# Reshaping a helical minibinder against a DUF5082 protein

The target was a DUF5082 domain-containing protein from Latilactobacillus graminis, or possibly just one domain of it. Its site was a largely helical surface, with hydrophobic side chains bordered by charged and polar ones. The 88-residue minibinder met it mainly through its second and third helices.

Target sequence: MEQAAIGREIAQMSSKVGSLFASSATDTAKRNQLKKALEKLNRLTDPFSDEISKANEVLLIETNDWNGDRKDKAEEAIDSLAKSLSSLKNKLEDAKGDIEAEIGSLNGKINAHNNTMAALKKLISSKTNEMKHLND

Starting binder: MSAVVAEMRRALRRFRRDIRRRRRDFDDDDDDDDDDARELYERIEDDFVEILELVIEAGASLRVVRRLFDFLEELEDVVRQIRRIRGL

The two are predicted to dock like this:
């Protein structure tokens, strides 16, 4: 009677451990995919900085000796491009920040699942010893 | 929310088809195009398609997916601006 109740508690905790393990494995896989996406995004930052610098250099060099409407049109177009490239860089950084936040949230969930699993495993061990000593 | 994720996967497939069609048209017209900038932007597009695959498969929020698609739309506008400047 008492041994059967302890056995039921162990079975319930073991089932919960299995569920937490599956959840932790799923969240870990998602986090690893997001880390890979973030690595790819990080590799793009230097190329955008280089393109912004090139756009600024083109404006300074190619329009230096121009005059009139041609110079005005070129300056306006290059200024618009520089703003658009800065906007792209900002959107890239925003995407990186949002992905980093989701990785952080997943890490929190993984840690919570792992901590609960560890606690349950200790309780299972305690209850298993309790059941073994009932026949003493 | 499941319907939104399905829409994002369809949008990604559509975007892949559009990229392939656009690049096929370029190859027919541009036998002199050694432009490092075009190669860079094509590489960025390829990387973002892979990033979108990873993010959608990971079940990331709609906010993340929308930011990545918004980036791709503005990237195409930037490519058009570069071509306009080179035509000046």
């Amino acid at each position: 009677m008492e041994q059967a109740a302890i056995g039921r508690e162990i079975a319930q905790m073991s089932s919960k451990v299995g569920s937490l393990f599956a959840s932790s494995a799923t969240d870990t896989a998602k986090r690893n995919q997001l880390k890979k996406a973030l690595e790819k995004l990080n590799r793009l930052t230097d190329p955008f900085s280089d393109e912004i610098s090139k756009a600024n250099e083109v404006l300074l060099i190619e329009t230096n000796d121009w005059n009139g409407d041609r110079k005005d049109k070129a300056e306006e177009a290059i200024d618009s491009l520089a703003k658009s490239l800065s906007s792209l860089k900002n959107k890239l950084e925003d995407a990186k920040g949002d992905i980093e936040a989701e990785i952080g949230s997943l890490n929190g969930k993984i840690n919570a699942h792992n901590n609960t699993m560890a606690a349950l495993k200790k309780l299972i061990s305690s209850k298993t010893n309790e059941m073994k000593h009932l026949n003493d | 929310m499941s319907a939104v994720v399905a829409e994002m996967r369809r949008a990604l497939r559509r975007f892949r088809r559009d990229i392939r069609r656009r690049r096929r048209d370029f190859d027919d017209d541009d036998d002199d195009d050694d432009d490092d900038a075009r190669e860079l932007y094509e590489r960025i597009e390829d990387d973002f398609v892979e990033i979108l695959e990873l993010v959608i498969e990971a079940g990331a929020s709609l906010r993340v997916v929308r930011r990545l698609f918004d980036f791709l739309e503005e990237l195409e506008d930037v490519v058009r601006q570069i071509r306009r400047i080179r035509g000046l």

All structures and binding effects here were computed, not measured. Substitutions were always made in the binder, and each design was compared with the parent, the best design up to that point.

## 1. F48V

With F48V in helix 2, the design came out ahead in the prediction and became the parent. The phenylalanine had rested against target L41, L44 and L92, whereas valine only grazed L44. Binder V55 gained target L34 and binder F71 gained target K91, though some contacts elsewhere vanished. Removing the bulky ring may have let the helices settle differently.

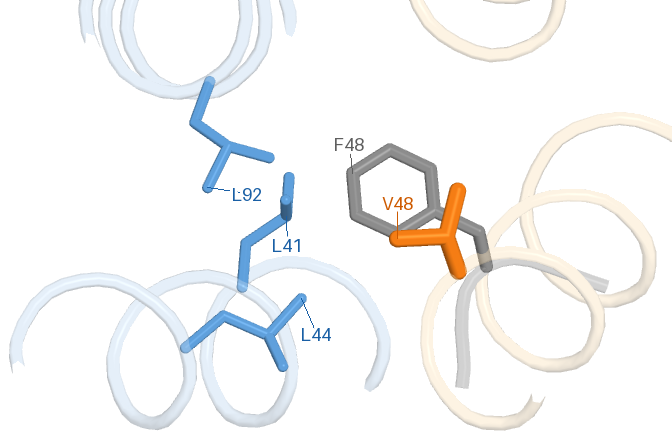
F48V beside target L41, L44 and L92, with the old side chain gray, the new one orange and target residues blue. Dashes in these pictures mark polar contacts in a single prediction; the discussion ignores those that don't recur across predictions.

## 2. L40N

L40N, in helix 2, left the prediction essentially level, so the parent stayed. Asparagine kept leucine's contact with target E51 and added a hydrogen bond to it. Such a bond competes with water, which may explain the lack of gain.

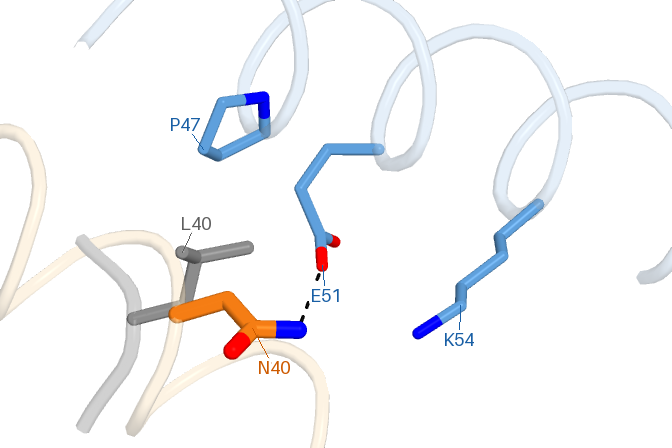
L40N with target P47, E51 and K54.

## 3. E74S

The helix 3 substitution E74S came out even with the parent and was not kept. Serine still touched target L88, but lost the hydrogen bond to S87 and replaced the salt bridge to K91 with a hydrogen bond. Binder D70 formed its own bridge to that lysine, perhaps compensating.

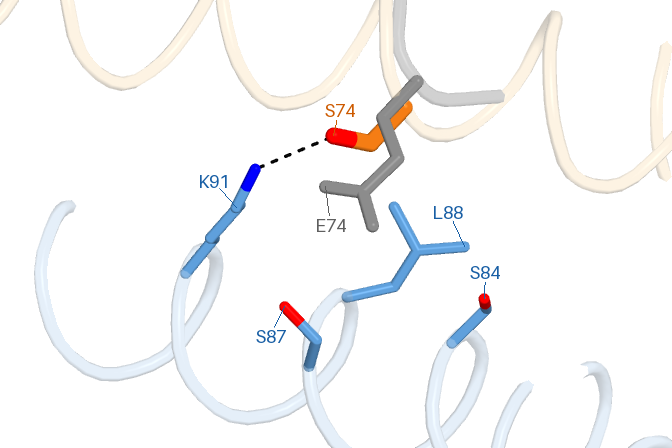
E74S with target S84, S87, L88 and K91.

## 4. I51V

Shortening a helix 2 side chain with I51V made little predicted difference, and the parent remained. Valine retained target K40 and L41 and also met A37. Either branched hydrophobic residue appeared to suit this spot.

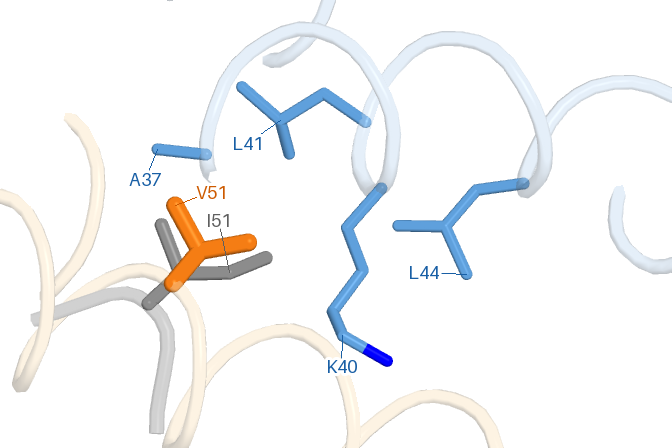
I51V with target A37, K40, L41 and L44.

## 5. A60L and Q81E

Together, A60L and Q81E came out far behind in the prediction. In the loop before helix 3, leucine reached target K30, L34 and L106, while neighboring binder S61 lost a backbone hydrogen bond to target E102. In helix 3, glutamate gave up glutamine's hydrogen bonds to target S84 and the L81 backbone. Loop crowding or a charge near hydrophobic surface could have been responsible.

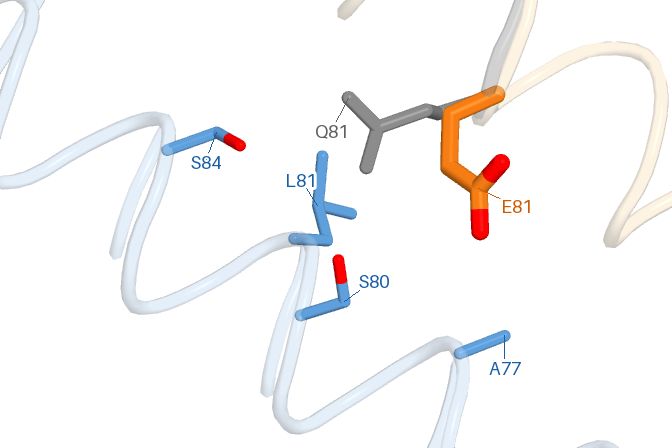
Q81E with target A77, S80, L81 and S84.

## 6. D47L and E50R

The prediction put D47L with E50R, both in helix 2, behind the parent. Leucine made fuller contact with target L44 than aspartate had, but arginine lost the salt bridge to target K40 and found no lasting partner. Reversing the charge beside a lysine was a plausible cost, though it was not tested alone.

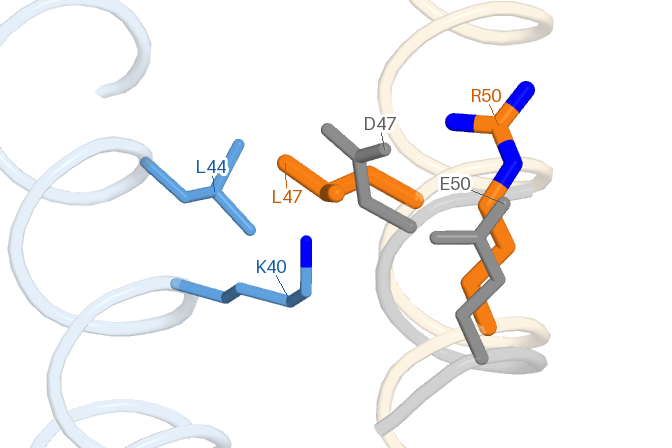
D47L and E50R with target K40 and L44.

## 7. I85L

I85L, late in helix 3, finished about level and was set aside. Isoleucine had touched target L59, A77 and I78, and leucine kept only I78. The position seemed to tolerate a different hydrophobic shape.

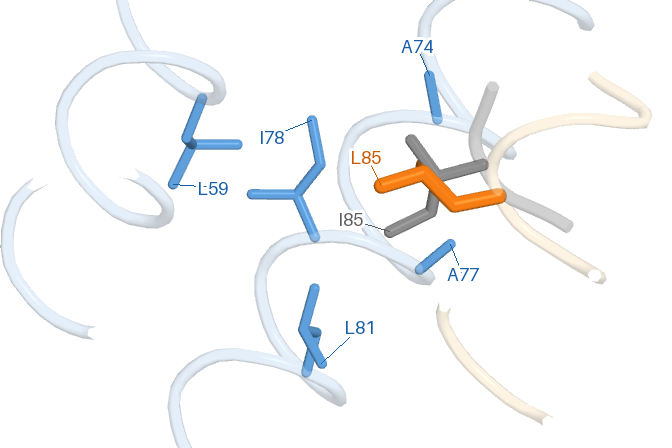
I85L with target L59, A74, A77, I78 and L81.

## 8. L54E and Q81L

Combining L54E and Q81L moved the prediction neither ahead nor behind. In helix 2, glutamate traded leucine's spread across target Q33, K36, A37 and K40 for a salt-bridged contact with K40. Leucine at binder position 81 lay against target S80 and L81 without glutamine's hydrogen bonds. Gains and losses may have cancelled, and neither substitution was kept.

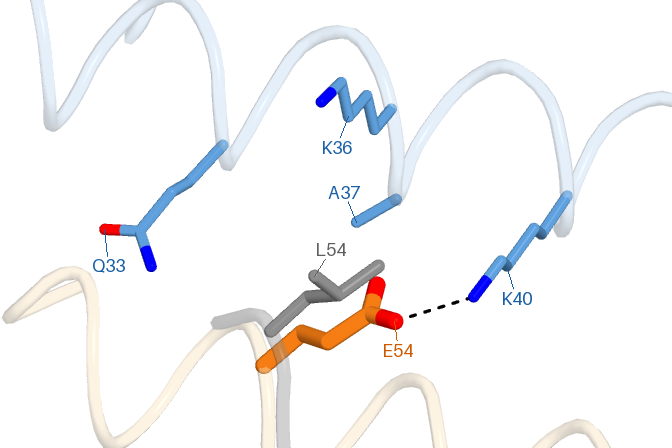
L54E with target Q33, K36, A37 and K40.

## 9. Q81S

Q81S also came out even, leaving the parent in place. Serine lost the hydrogen bonds and only brushed target L81. Those bonds therefore looked dispensable, and their loss alone was unlikely to explain design 5.

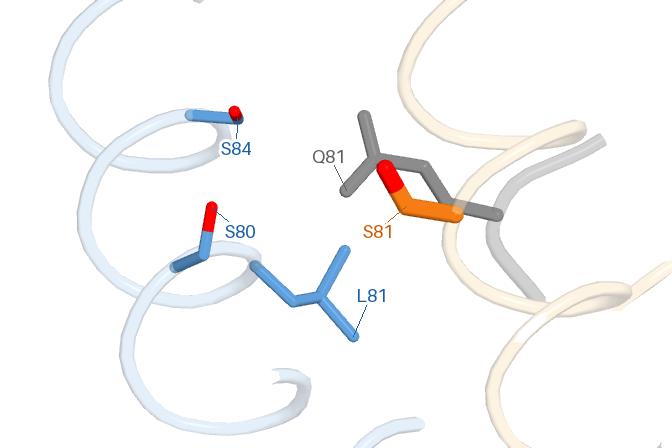
Q81S with target S80, L81 and S84.

## 10. A58I and F71E

A58I with F71E fell far behind, and the prediction could not place the binder reliably. In the parent, the helix 2 alanine had nestled against target Q33 and L34, and the helix 3 phenylalanine against target F48, L88, K91 and L92. Extra bulk at the former or a charge in the latter's greasy patch might have disrupted the fit.

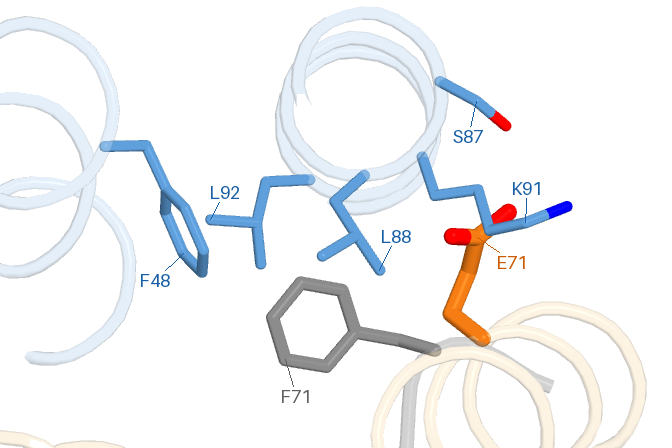
F71E, overlaid on the parent's pose, with target F48, S87, L88, K91 and L92.

## 11. A37L and V64I

The design carrying A37L and V64I came out ahead in the prediction, and both were carried forward. Alanine in helix 2 had made no lasting contact, but leucine reached target A55, V58 and L59. Isoleucine in helix 3 kept valine's partners, target D98 and I99. The newly covered hydrophobic patch offered a likely explanation, although the substitutions were never separated.

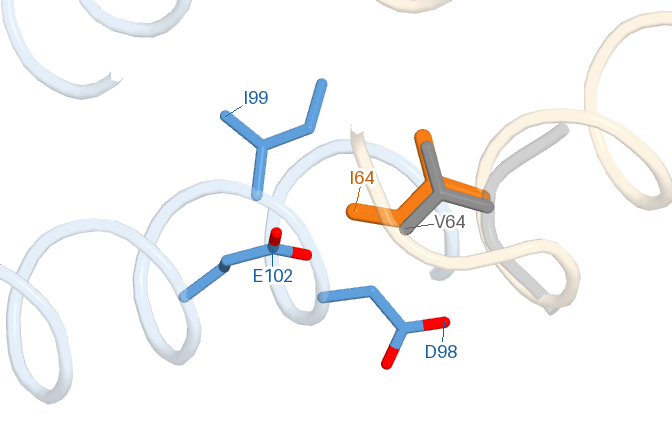
V64I with target D98, I99 and E102.

## 12. E50Y and I51L

Pairing E50Y with I51L left the design far behind its new parent in the prediction. Tyrosine lost the bridge to target K40, although binder D47 formed one instead. Leucine kept target K40 and L41 and added A37. The contacts did not readily explain so large a drop.

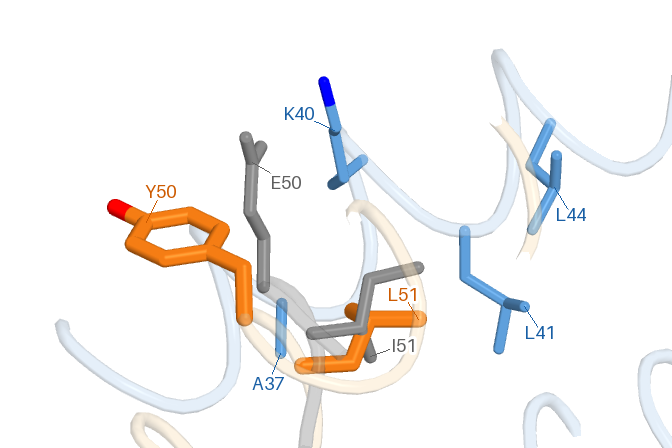
I51L and E50Y with target A37, K40, L41 and L44.

## 13. I51Q

On its own, I51Q came out far behind in the prediction. Glutamine still touched target K40 and L41, while binder L54 lost target K40 and binder F71 lost target K91. Since valine had been tolerated, the likely problem was a longer, polar side chain in a snug hydrophobic spot.

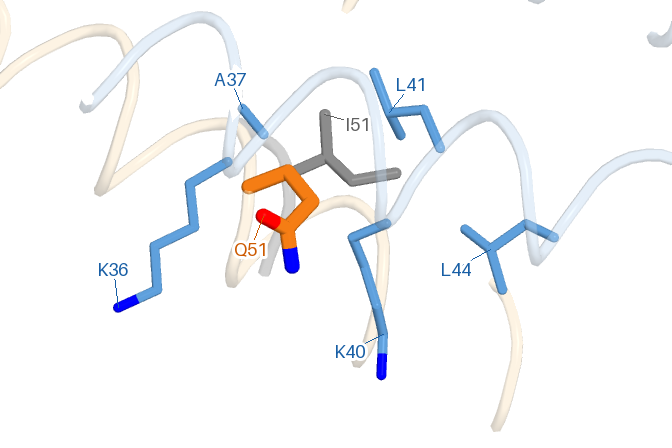
I51Q with target K36, A37, K40, L41 and L44.

## 14. L40R and F71M

L40R plus F71M drew level with the parent, which was retained. Arginine added a salt bridge to target E51. Methionine held target K91 and L92 but released F48 and L88, and binder Y41 picked up target F48. A flexible hydrophobic residue apparently could stand in for the ring, at least in this pairing.

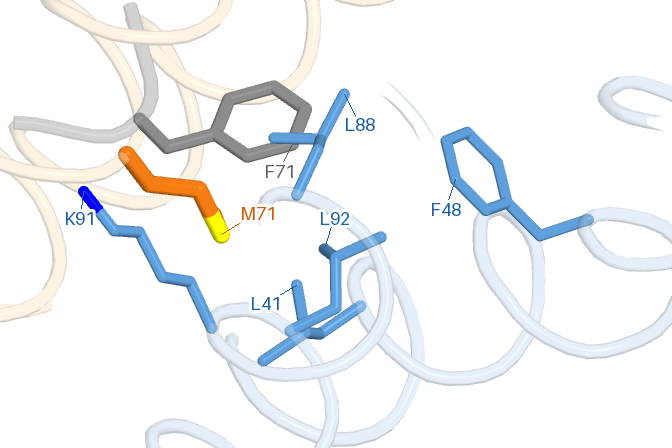
F71M with target L41, F48, L88, K91 and L92.

## 15. V55L and A58R

With V55L and A58R near the end of helix 2, the prediction landed far behind. Leucine touched target A37 instead of L34, and arginine kept target Q33 but also lost L34. Binder S61's backbone bond to target E102 disappeared too. The larger side chains may have pried this end away.

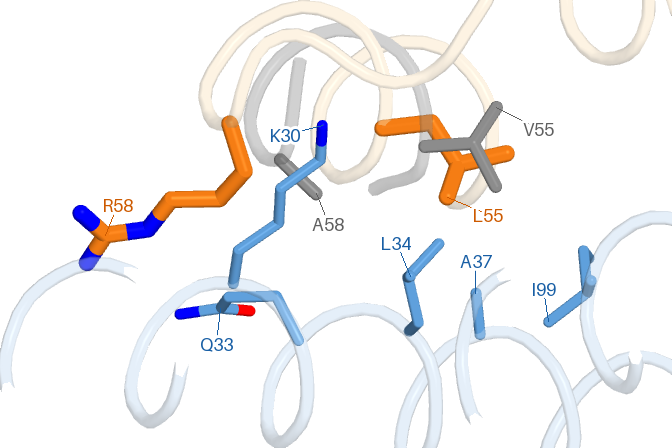
V55L and A58R with target K30, Q33, L34, A37 and I99.

## 16. L68A and E74R

L68A and E74R, both in helix 3, put the design far behind in the prediction. Alanine lost leucine's contact with target A95. Arginine touched target L88 and K91 but lacked glutamate's hydrogen bond and salt bridge. As serine had been tolerated there, repulsion from the lysine or the missing leucine seemed likelier causes than the lost bonds.

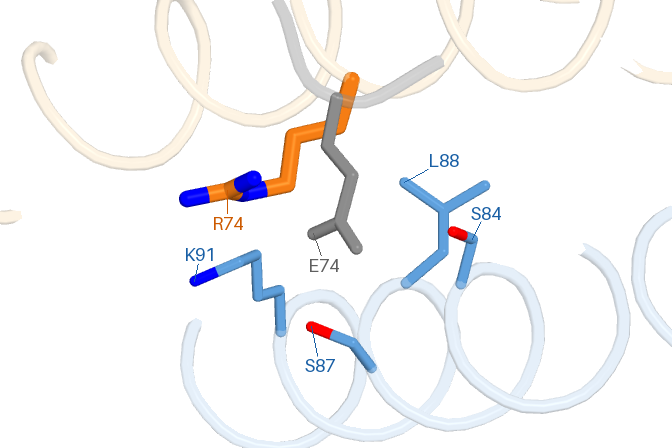
E74R with target S84, S87, L88 and K91.

## 17. D33P and Y41F

D33P together with Y41F came out ahead in the prediction, giving a new parent. Loop position 33 stayed clear of the target, though proline may have stiffened it. In helix 2, tyrosine had lacked a lasting partner, whereas phenylalanine met target A55 and L85. Dropping the hydroxyl plausibly eased burial of the ring, but neither substitution was tested alone.

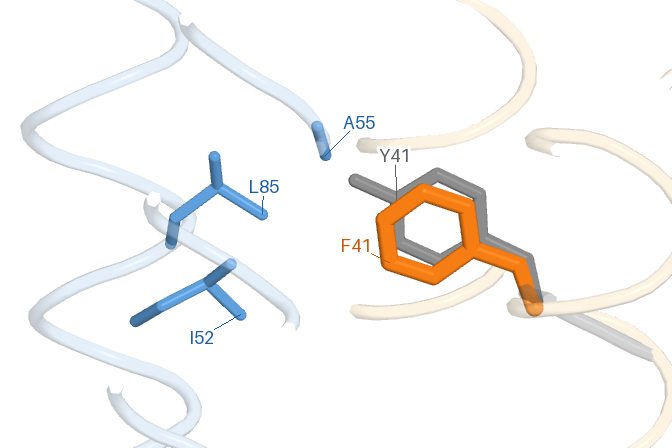
Y41F with target I52, A55 and L85.

## 18. I19A and D47R

I19A with D47R came out about even and was not adopted. Position 19, in helix 1, made no sustained target contact either way. Arginine touched target L44 just as aspartate had, suggesting that charge mattered little at binder position 47.

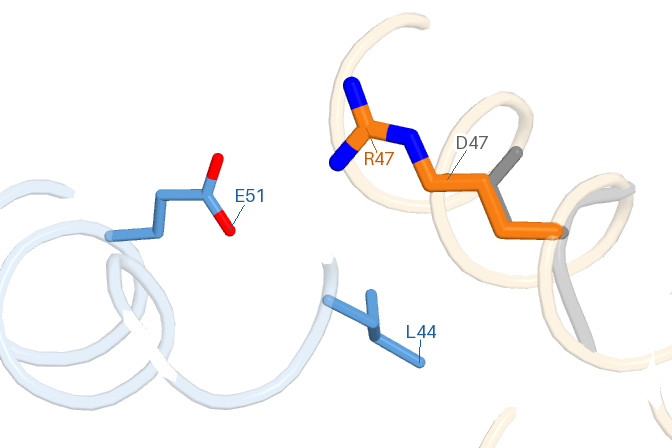
D47R with target L44 and E51.

## The final design

Design 17 was the best overall, carrying D33P, A37L, Y41F, F48V and V64I. It came out far ahead of the start in the prediction, with a confidently modelled interface.

Final binder: MSAVVAEMRRALRRFRRDIRRRRRDFDDDDDDPDDDLRELFERIEDDVVEILELVIEAGASLRIVRRLFDFLEELEDVVRQIRRIRGL

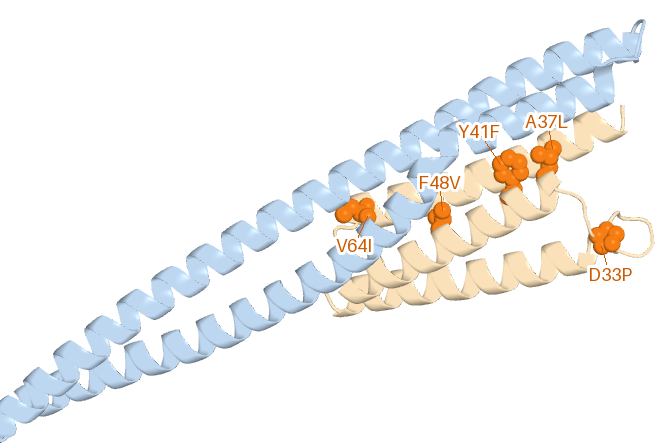
The final complex, with the target pale blue, the binder pale orange and the substituted side chains as orange spheres.

## What this target wants

The predictions favored hydrophobic coverage along both contacting helices. In helix 2, binder L37 and F41 covered the patch around target A55, position 48 did better with valine than phenylalanine, and position 51 suited isoleucine or valine against target L41. In helix 3, binder I64, L68, F71, V78 and I85 followed the target surface from I99 to I78.

Around that core, the favored designs kept complementary charges: binder E50 by target K40, binder E74 by target K91, and binder R63 and R67 by target D98. Binder positions 40 and 47 were permissive, and position 81 accepted serine or leucine.

The clearest thing to avoid was glutamine at binder position 51. Paired substitutions also cautioned, less conclusively, against bulk at positions 55, 58 and 60, acids at 71 and 81, shrinking L68, replacing E50, and arginine facing the target's lysines.